The target is a TNase-like domain-containing protein from Synechococcales.

Target sequence: MTVWLALALAPLLAQANAATVLSVGDGDSLRLRRGDTQLKVRLACIDAPELRQRPEGERARQALQALLPVGSGVAVRRLATDRYGREVVELSHRGRNVNQALVARGAAFVYWAYIRGCDRQTYGRLETQARLQRLGVWATPGGLLRPWELRARSRR

Starting minibinder sequence: MTKKQKIMFLIAIIARMQKEIEDLKEKYEKAKREGASEHDVQLLKDIINVAQEQKAKLVKALKKKMAE

Computed backbone of the complex, before any changes:
């Protein structure tokens, strides 16, 4: 009985995790459609350059658009809901973790302050490899000014 | 890039990561001193460990490149 109930629930849970890309806001923010509901999502465990950090901000948005064209199907792994109502998520597309792909391309930093729920070893390795290859935000050895540092300066 | 340029770039990356690890260790000690939750203190310790492991891999790559 429990085996059949588990099999019957697995497809339903997989469908509940599926969504369609509606738009890409910046390098770590999207809108998704899940059934009749629109979701504001924020990519977990990473922090992309702000759009005002030119040209890296727009390049990060374009990197995410390239990985997730509008209309793409994604699997959503929810880690939290933030105070603004955004779902904090890892996204998968065609079996590839999109958050990790952005780090691997140097399109986003690992956000260590909010790494909870993500694979710290994998994210750390991917970021180190991006630094070694001088990709994106790592064009210099120290990398671009961190988006969280920029936001902290703006609050003053 | 030439071999010399690759070596210099690796040295620069390692130096920056070493500074970042030192900053993380300072945050860890501050968190302990200020009575942060056990979870937050352990998270900082885990992050430092990951950073140390990644730095060690780069040091190994530097030694290999210098030996070529």
């Amino acid at each position: 009985m429990t085996v059949w109930l588990a099999l019957a629930l697995a497809p339903l849970l997989a469908q509940a995790n599926a969504a369609t890309v509606l738009s890409v806001g910046d390098g770590d923010s999207l809108r998704l459609r899940r059934g009749d509901t629109q979701l504001k999502v924020r990519l977990a465990c990473i922090d992309a350059p702000e759009l005002r950090q030119r040209p890296e901000g727009e390049r990060a948005r374009q990197a995410l658009q390239a990985l997730l064209p509008v209309g793409s199907g994604v699997a959503v792994r929810r880690l939290a809901t933030d105070r603004y109502g955004r779902e904090v998520v890892e996204l998968s597309h065609r079996g590839r973790n999109v958050n990790q792909a952005l780090v691997a391309r140097g399109a986003a930093f690992v956000y260590w302050a909010y790494i909870r729920g993500c694979d710290r070893q994998t994210y750390g390795r991917l970021e180190t490899q991006a630094r070694l290859q001088r990709l994106g935000v790592w064009a210099t050895p120290g990398g671009l000014l961190r988006p969280w540092e920029l936001r902290a300066r703006s609050r003053r | 890039m030439t071999k010399k340029q690759k070596i210099m770039f690796l040295i620069a990356i390692i130096a920056r990561m070493q500074k970042e690890i030192e900053d993380l260790k300072e945050k860890y000690e501050k968190a302990k001193r200020e009575g942060a939750s056990e979870h937050d203190v352990q998270l900082l310790k885990d992050i430092i460990n990951v950073a140390q492991e990644q730095k060690a891999k780069l040091v190994k790559a530097l030694k290999k490149k210098m030996a070529e």

All structures here are computed, so every effect on binding is a prediction, not a measurement.

## Round 1: I47L and Q54L

Together, I47L and Q54L are predicted to impair binding severely. On the binder's second helix, Ile47 rests against target Trp112 and Ile115, while Gln54 lies along target Gly124, Arg125 and Thr128 and hydrogen-bonds to the threonine. A leucine side chain cannot make that bond, but the variant has no reliable pose, and either mutation could be responsible. The starting sequence remains the working design.

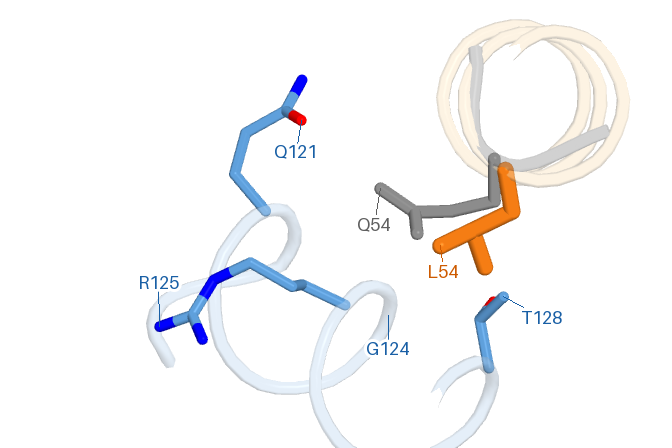
Q54L overlaid on the earlier pose, with the old side chain in gray, the new one in orange, and target Gln121, Gly124, Arg125 and Thr128 in blue. In every panel, a dashed line is a polar contact in that particular model; a bond that most other predictions lack is treated as absent in the text.

## Round 2: A12I and D46T

Combining A12I with D46T is also predicted to impair binding greatly. Ala12, on the binder's first helix, touches target Pro141, and Asp46, on the second, forms a salt bridge with target Arg120. The variant cannot be placed with confidence, though extra bulk beside the proline and lost charge beside the arginine are both plausible costs.

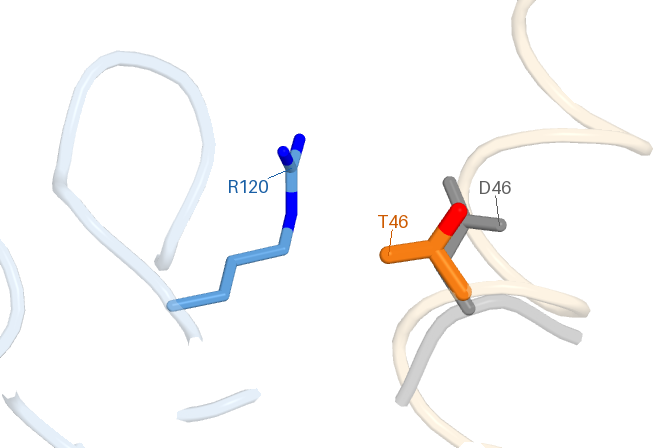
D46T beside target Arg120.

## Round 3: M17D

M17D alone is predicted to impair binding. Met17, on the binder's first helix, leans against target Arg131. Aspartate might seem a natural partner for arginine, yet no dependable pose emerges. Arginine also offers a long hydrocarbon stem, which methionine may cover better than a short, charged side chain can.

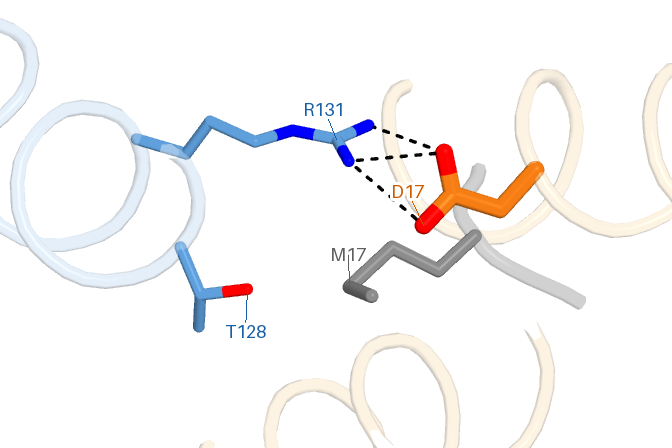
M17D with target Thr128 and Arg131.

## Round 4: A12I and D46E

Pairing A12I with D46E impairs predicted binding, and the new contacts are uncertain. The loss is smaller than in round 2, which differs only at binder position 46. This suggests that keeping a negative charge near target Arg120 is preferable to threonine.

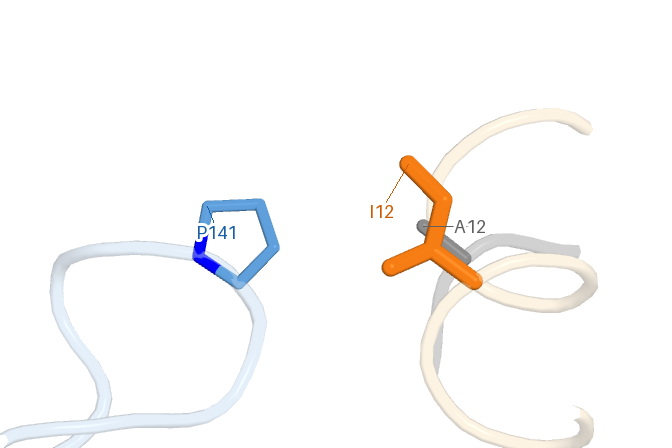
A12I next to target Pro141.

## Round 5: H39Q and L58V

H39Q and L58V are predicted to impair binding sharply. Toward opposite ends of the binder's second helix, His39 meets target Arg116 and Leu58 meets target Thr128 and Leu132. Valine may be too short to replace leucine there, but without a trustworthy pose or separate tests, the cause stays open.

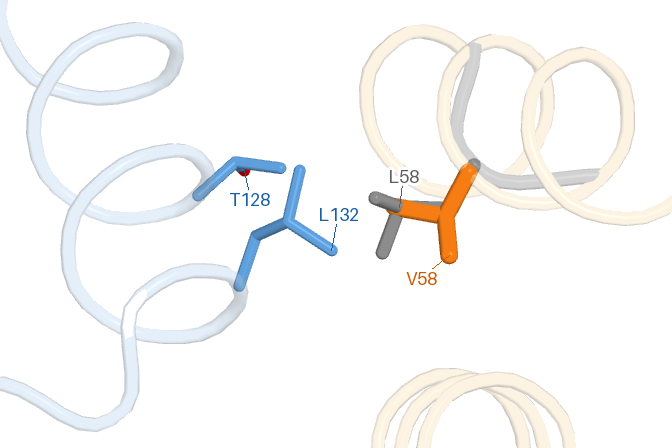
L58V superimposed on the earlier pose, with target Thr128 and Leu132.

## Round 6: A12P and D46E

The prediction for A12P with D46E is impaired binding. It is unclear whether the contacts with target Pro141 and Arg120 survive. Proline lacks the backbone hydrogen that a helix uses for bonding, so it may distort the binder's first helix, although D46E could also contribute.

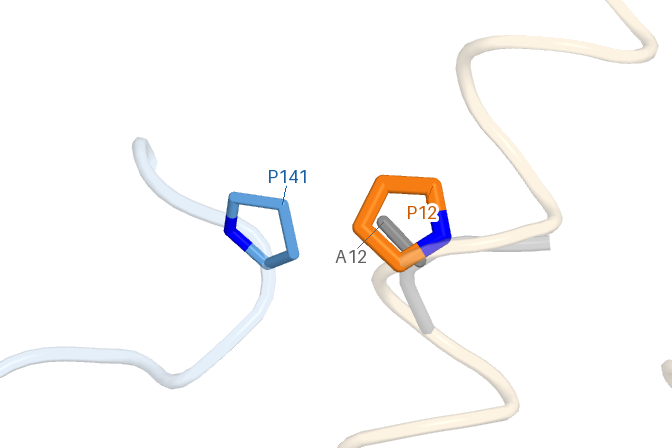
A12P laid over the earlier pose, near target Pro141.

## Round 7: M17E and Q54W

M17E plus Q54W is predicted to impair binding heavily, and no convincing pose results. The binder exchanges its methionine at target Arg131 for an acid, and its hydrogen-bonding glutamine at target Thr128 for a large ring. That ring may fit poorly against the target helix around Gly124.

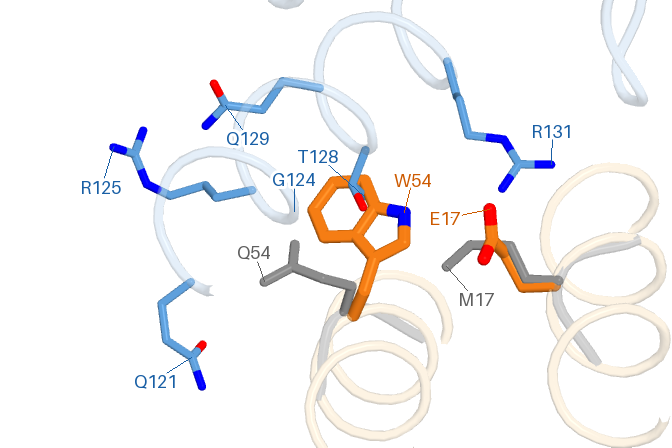
Q54W and M17E on the earlier pose, with target residues including Gly124, Thr128 and Arg131.

## Round 8: E20D and H39E

With E20D and H39E, predicted binding is greatly impaired. Glu20, on the binder's first helix, makes salt bridges with target Arg131 and Arg146, while binder His39 touches target Arg116. The variant's placement is unresolved, but adding negative charge near an arginine evidently guarantees no gain.

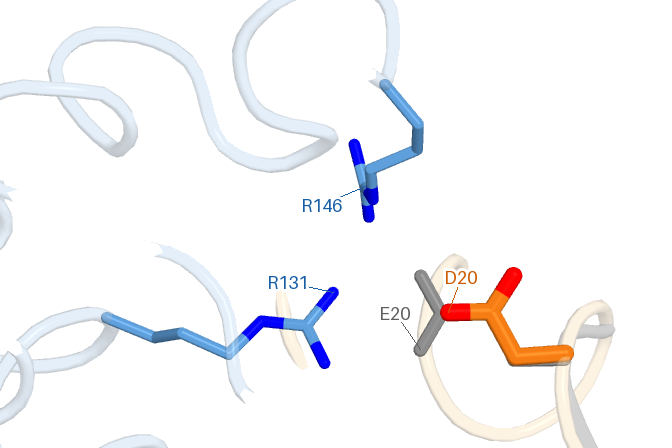
E20D overlaid on the earlier pose, with target Arg131 and Arg146.

## Round 9: E20D

By itself, E20D is still predicted to impair binding severely, again without a reliable pose. Aspartate keeps the charge but is one carbon shorter. It probably falls short of target Arg131 and Arg146, whose salt bridges this working design appears to depend on.

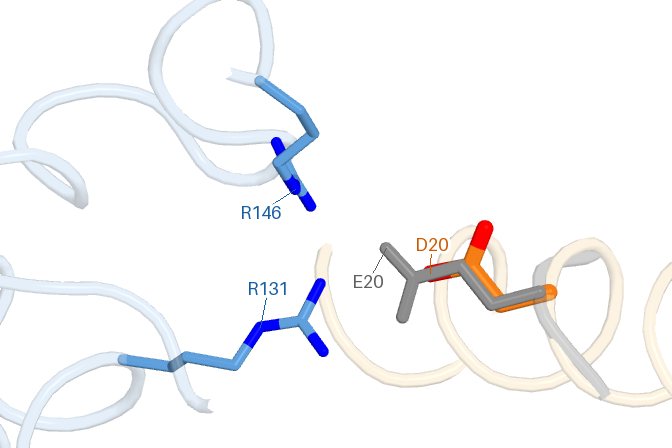
The lone E20D mutation on the earlier pose, beside target Arg131 and Arg146.

## Round 10: V50W

V50W is predicted to impair binding greatly. Val50 sits midway along the binder's second helix, against target Arg120 and Gln121. Tryptophan may be too large for the space between the helices, though the variant's uncertain placement cannot confirm this. The working design is still the starting sequence.

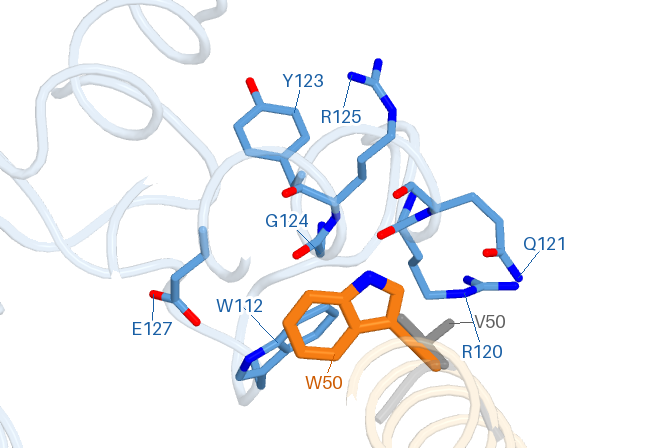
V50W superimposed on the earlier pose, among target residues including Trp112, Arg120, Gln121 and Tyr123.

## Round 11: K4E and A51M

K4E with A51M is predicted to improve binding greatly, and both enter the working design. On the binder's second helix, Ala51 has no lasting target contact, whereas Met51 reaches target Trp112. A flexible, nonpolar side chain suits that aromatic ring and is the likelier explanation. Position 4, on the first helix, makes no steady contact before or after, but its contribution is not tested separately.

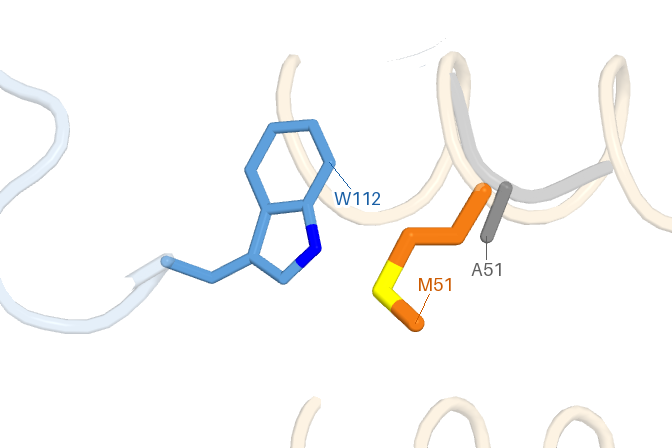
A51M beside target Trp112.

## Round 12: E53L and Q54G

Relative to the new working design, E53L and Q54G are predicted to impair binding sharply. They remove the binder side chains that hydrogen-bond to target Gln121 and Thr128, respectively, and leave no credible pose. Losing those bonds may explain the result, as may glycine's tendency to loosen a helix.

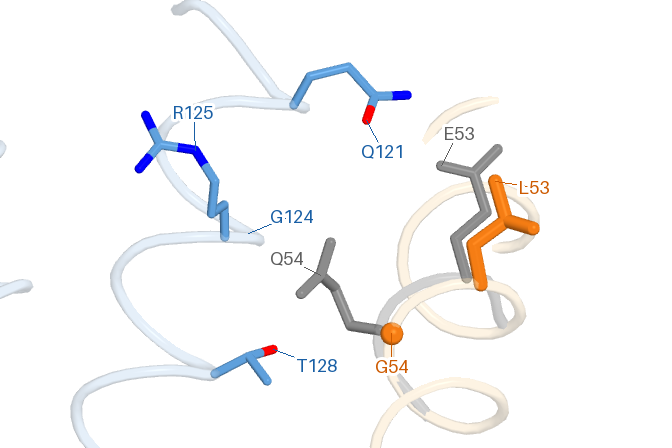
Q54G and E53L on the earlier pose, with target Gln121, Gly124, Arg125 and Thr128.

## Round 13: M1D

M1D leaves predicted binding essentially unchanged and is not kept. At the binder's N-terminus, Met1 rests against target Arg134, and Asp1 forms a salt bridge with it instead. The two interactions may be of similar value, or this loop position may matter little.

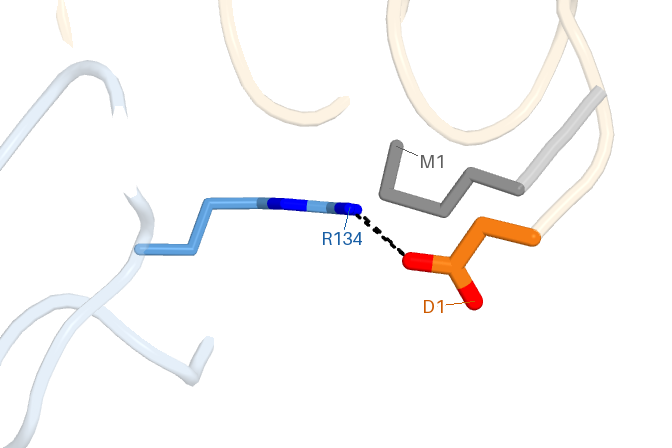
M1D next to target Arg134.

## Round 14: E20D and L24F

E20D combined with L24F is predicted to improve binding greatly, so both join the working design. Binder Asp20 only grazes target Arg131 and Arg146, giving up the salt bridges. One helical turn away, Phe24 settles against target Trp112 and Ala113, where Leu24 has no steady contact.

Given round 9, the aromatic contact probably outweighs the lost bridges. L24F is not tested alone, however, so whether Asp20 helps or is merely tolerated here is unknown.

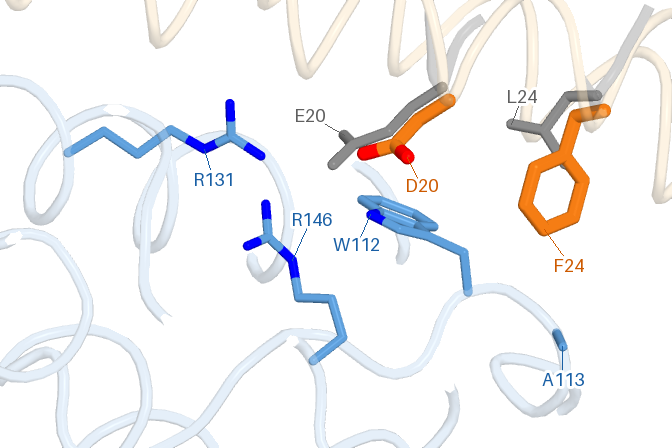
E20D and L24F with target Trp112, Ala113, Arg131 and Arg146.

## Round 15: F9L and L43F

F9L and L43F together are predicted to impair binding severely and are dropped. On the binder's first helix, Leu9 retains phenylalanine's partners, target Arg134 and Pro141. On the second, position 43 keeps target Arg116 but trades Arg120 for Ile115. Binder Ala12 also loses touch with target Pro141. The altered side-chain sizes may seat the helices less well, though these modest contact changes do not fully explain so large a loss.

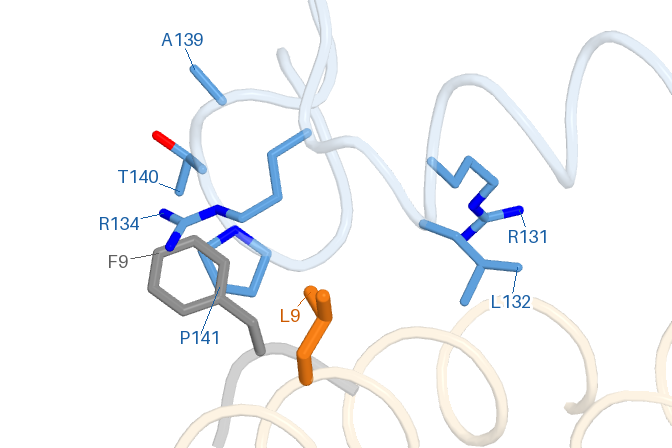
F9L among target residues including Arg134, Ala139, Thr140 and Pro141.

## Round 16: M51K and E53Q

M51K with E53Q strongly impairs predicted binding, and neither is kept. The binder shifts: position 51 leaves target Trp112 to hydrogen-bond with target Asn17, and position 53 switches its hydrogen bond from target Gln121 to Arg77. Binder Phe9 and Phe24 lose target Arg134 and Ala113, respectively. The new bonds likely reflect a displaced binder more than a useful fit.

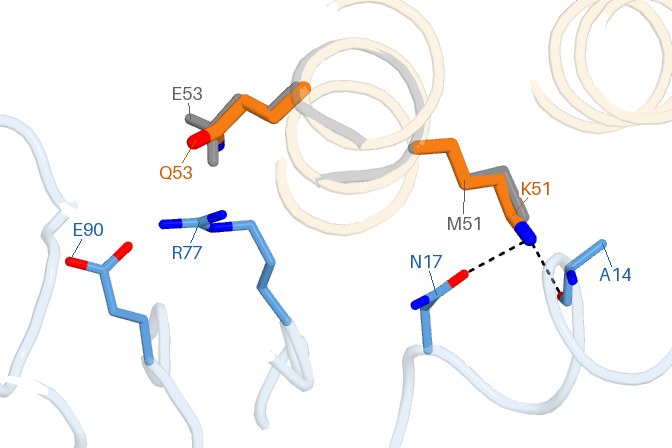
M51K and E53Q, with the old binder laid onto the new pose near target Ala14, Asn17, Arg77 and Glu90.

## Round 17: I13Y

I13Y is predicted to improve binding and is carried forward. On the binder's first helix, Ile13 touches only target Arg131. Tyr13 keeps that contact, extends to target Trp138 and Gly142, and hydrogen-bonds to the backbone of Arg131 and Trp138. A ring tipped with a hydroxyl seems to suit this site by supplying both surface and a polar anchor. Elsewhere, binder Leu58 gains contact with target Arg131, while binder Lys6 moves near the like-charged target Arg134.

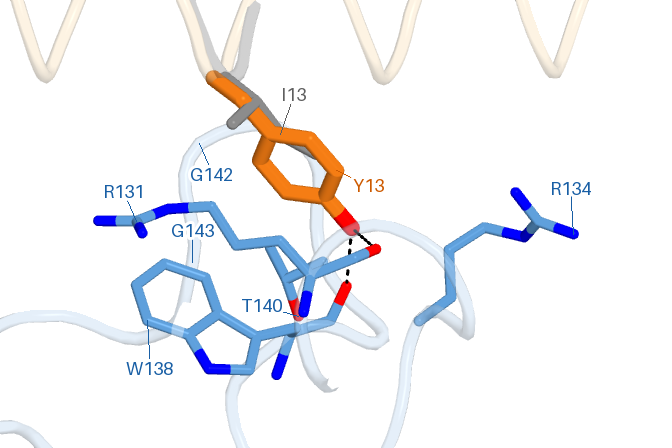
I13Y with target residues including Arg131, Trp138 and Gly142.

## The resulting design

The best design carries K4E, I13Y, E20D, L24F and A51M. It has a confidently modeled interface and is predicted to bind far better than the start.

Final sequence: MTKEQKIMFLIAYIARMQKDIEDFKEKYEKAKREGASEHDVQLLKDIINVMQEQKAKLVKALKKKMAE

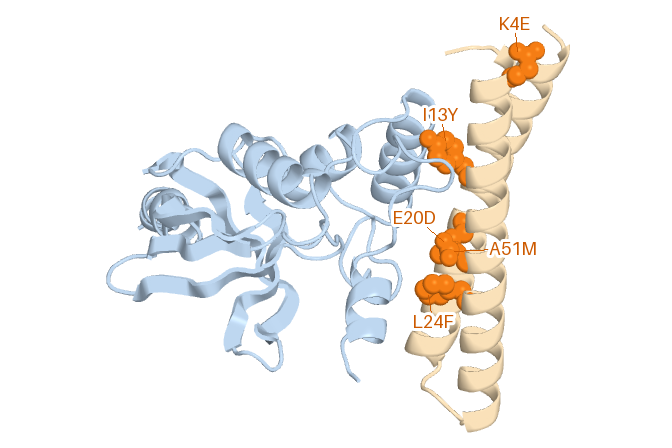
The whole final complex, with the target in pale blue, the binder in pale orange, and side chains that differ from the start as orange spheres.

The predictions favor nonpolar and aromatic contacts with the tryptophans of this arginine-rich surface. Binder Phe24 and Met51 join Ile47 and Val50 around target Trp112, while binder Tyr13 reaches target Trp138 and the nearby backbone. The best design also retains Phe9 and a small Ala12 against target Pro141, Met17 against target Arg131, and leucines at positions 43 and 58.

Around that packing, the favored polar residues are an acid at binder position 46 for target Arg120, and Glu53 and Gln54 for hydrogen bonds to target Gln121 and Thr128. Much of this evidence comes from paired mutations, so individual preferences are tentative.

The single mutations argue against tryptophan at 50, aspartate at 17, and shortening Glu20 in a design that lacks the added Trp112 contacts. The pairs further caution against proline or glycine within the helices, lysine at 51, and replacing the hydrogen-bonding side chains at 53 and 54 with nonpolar ones.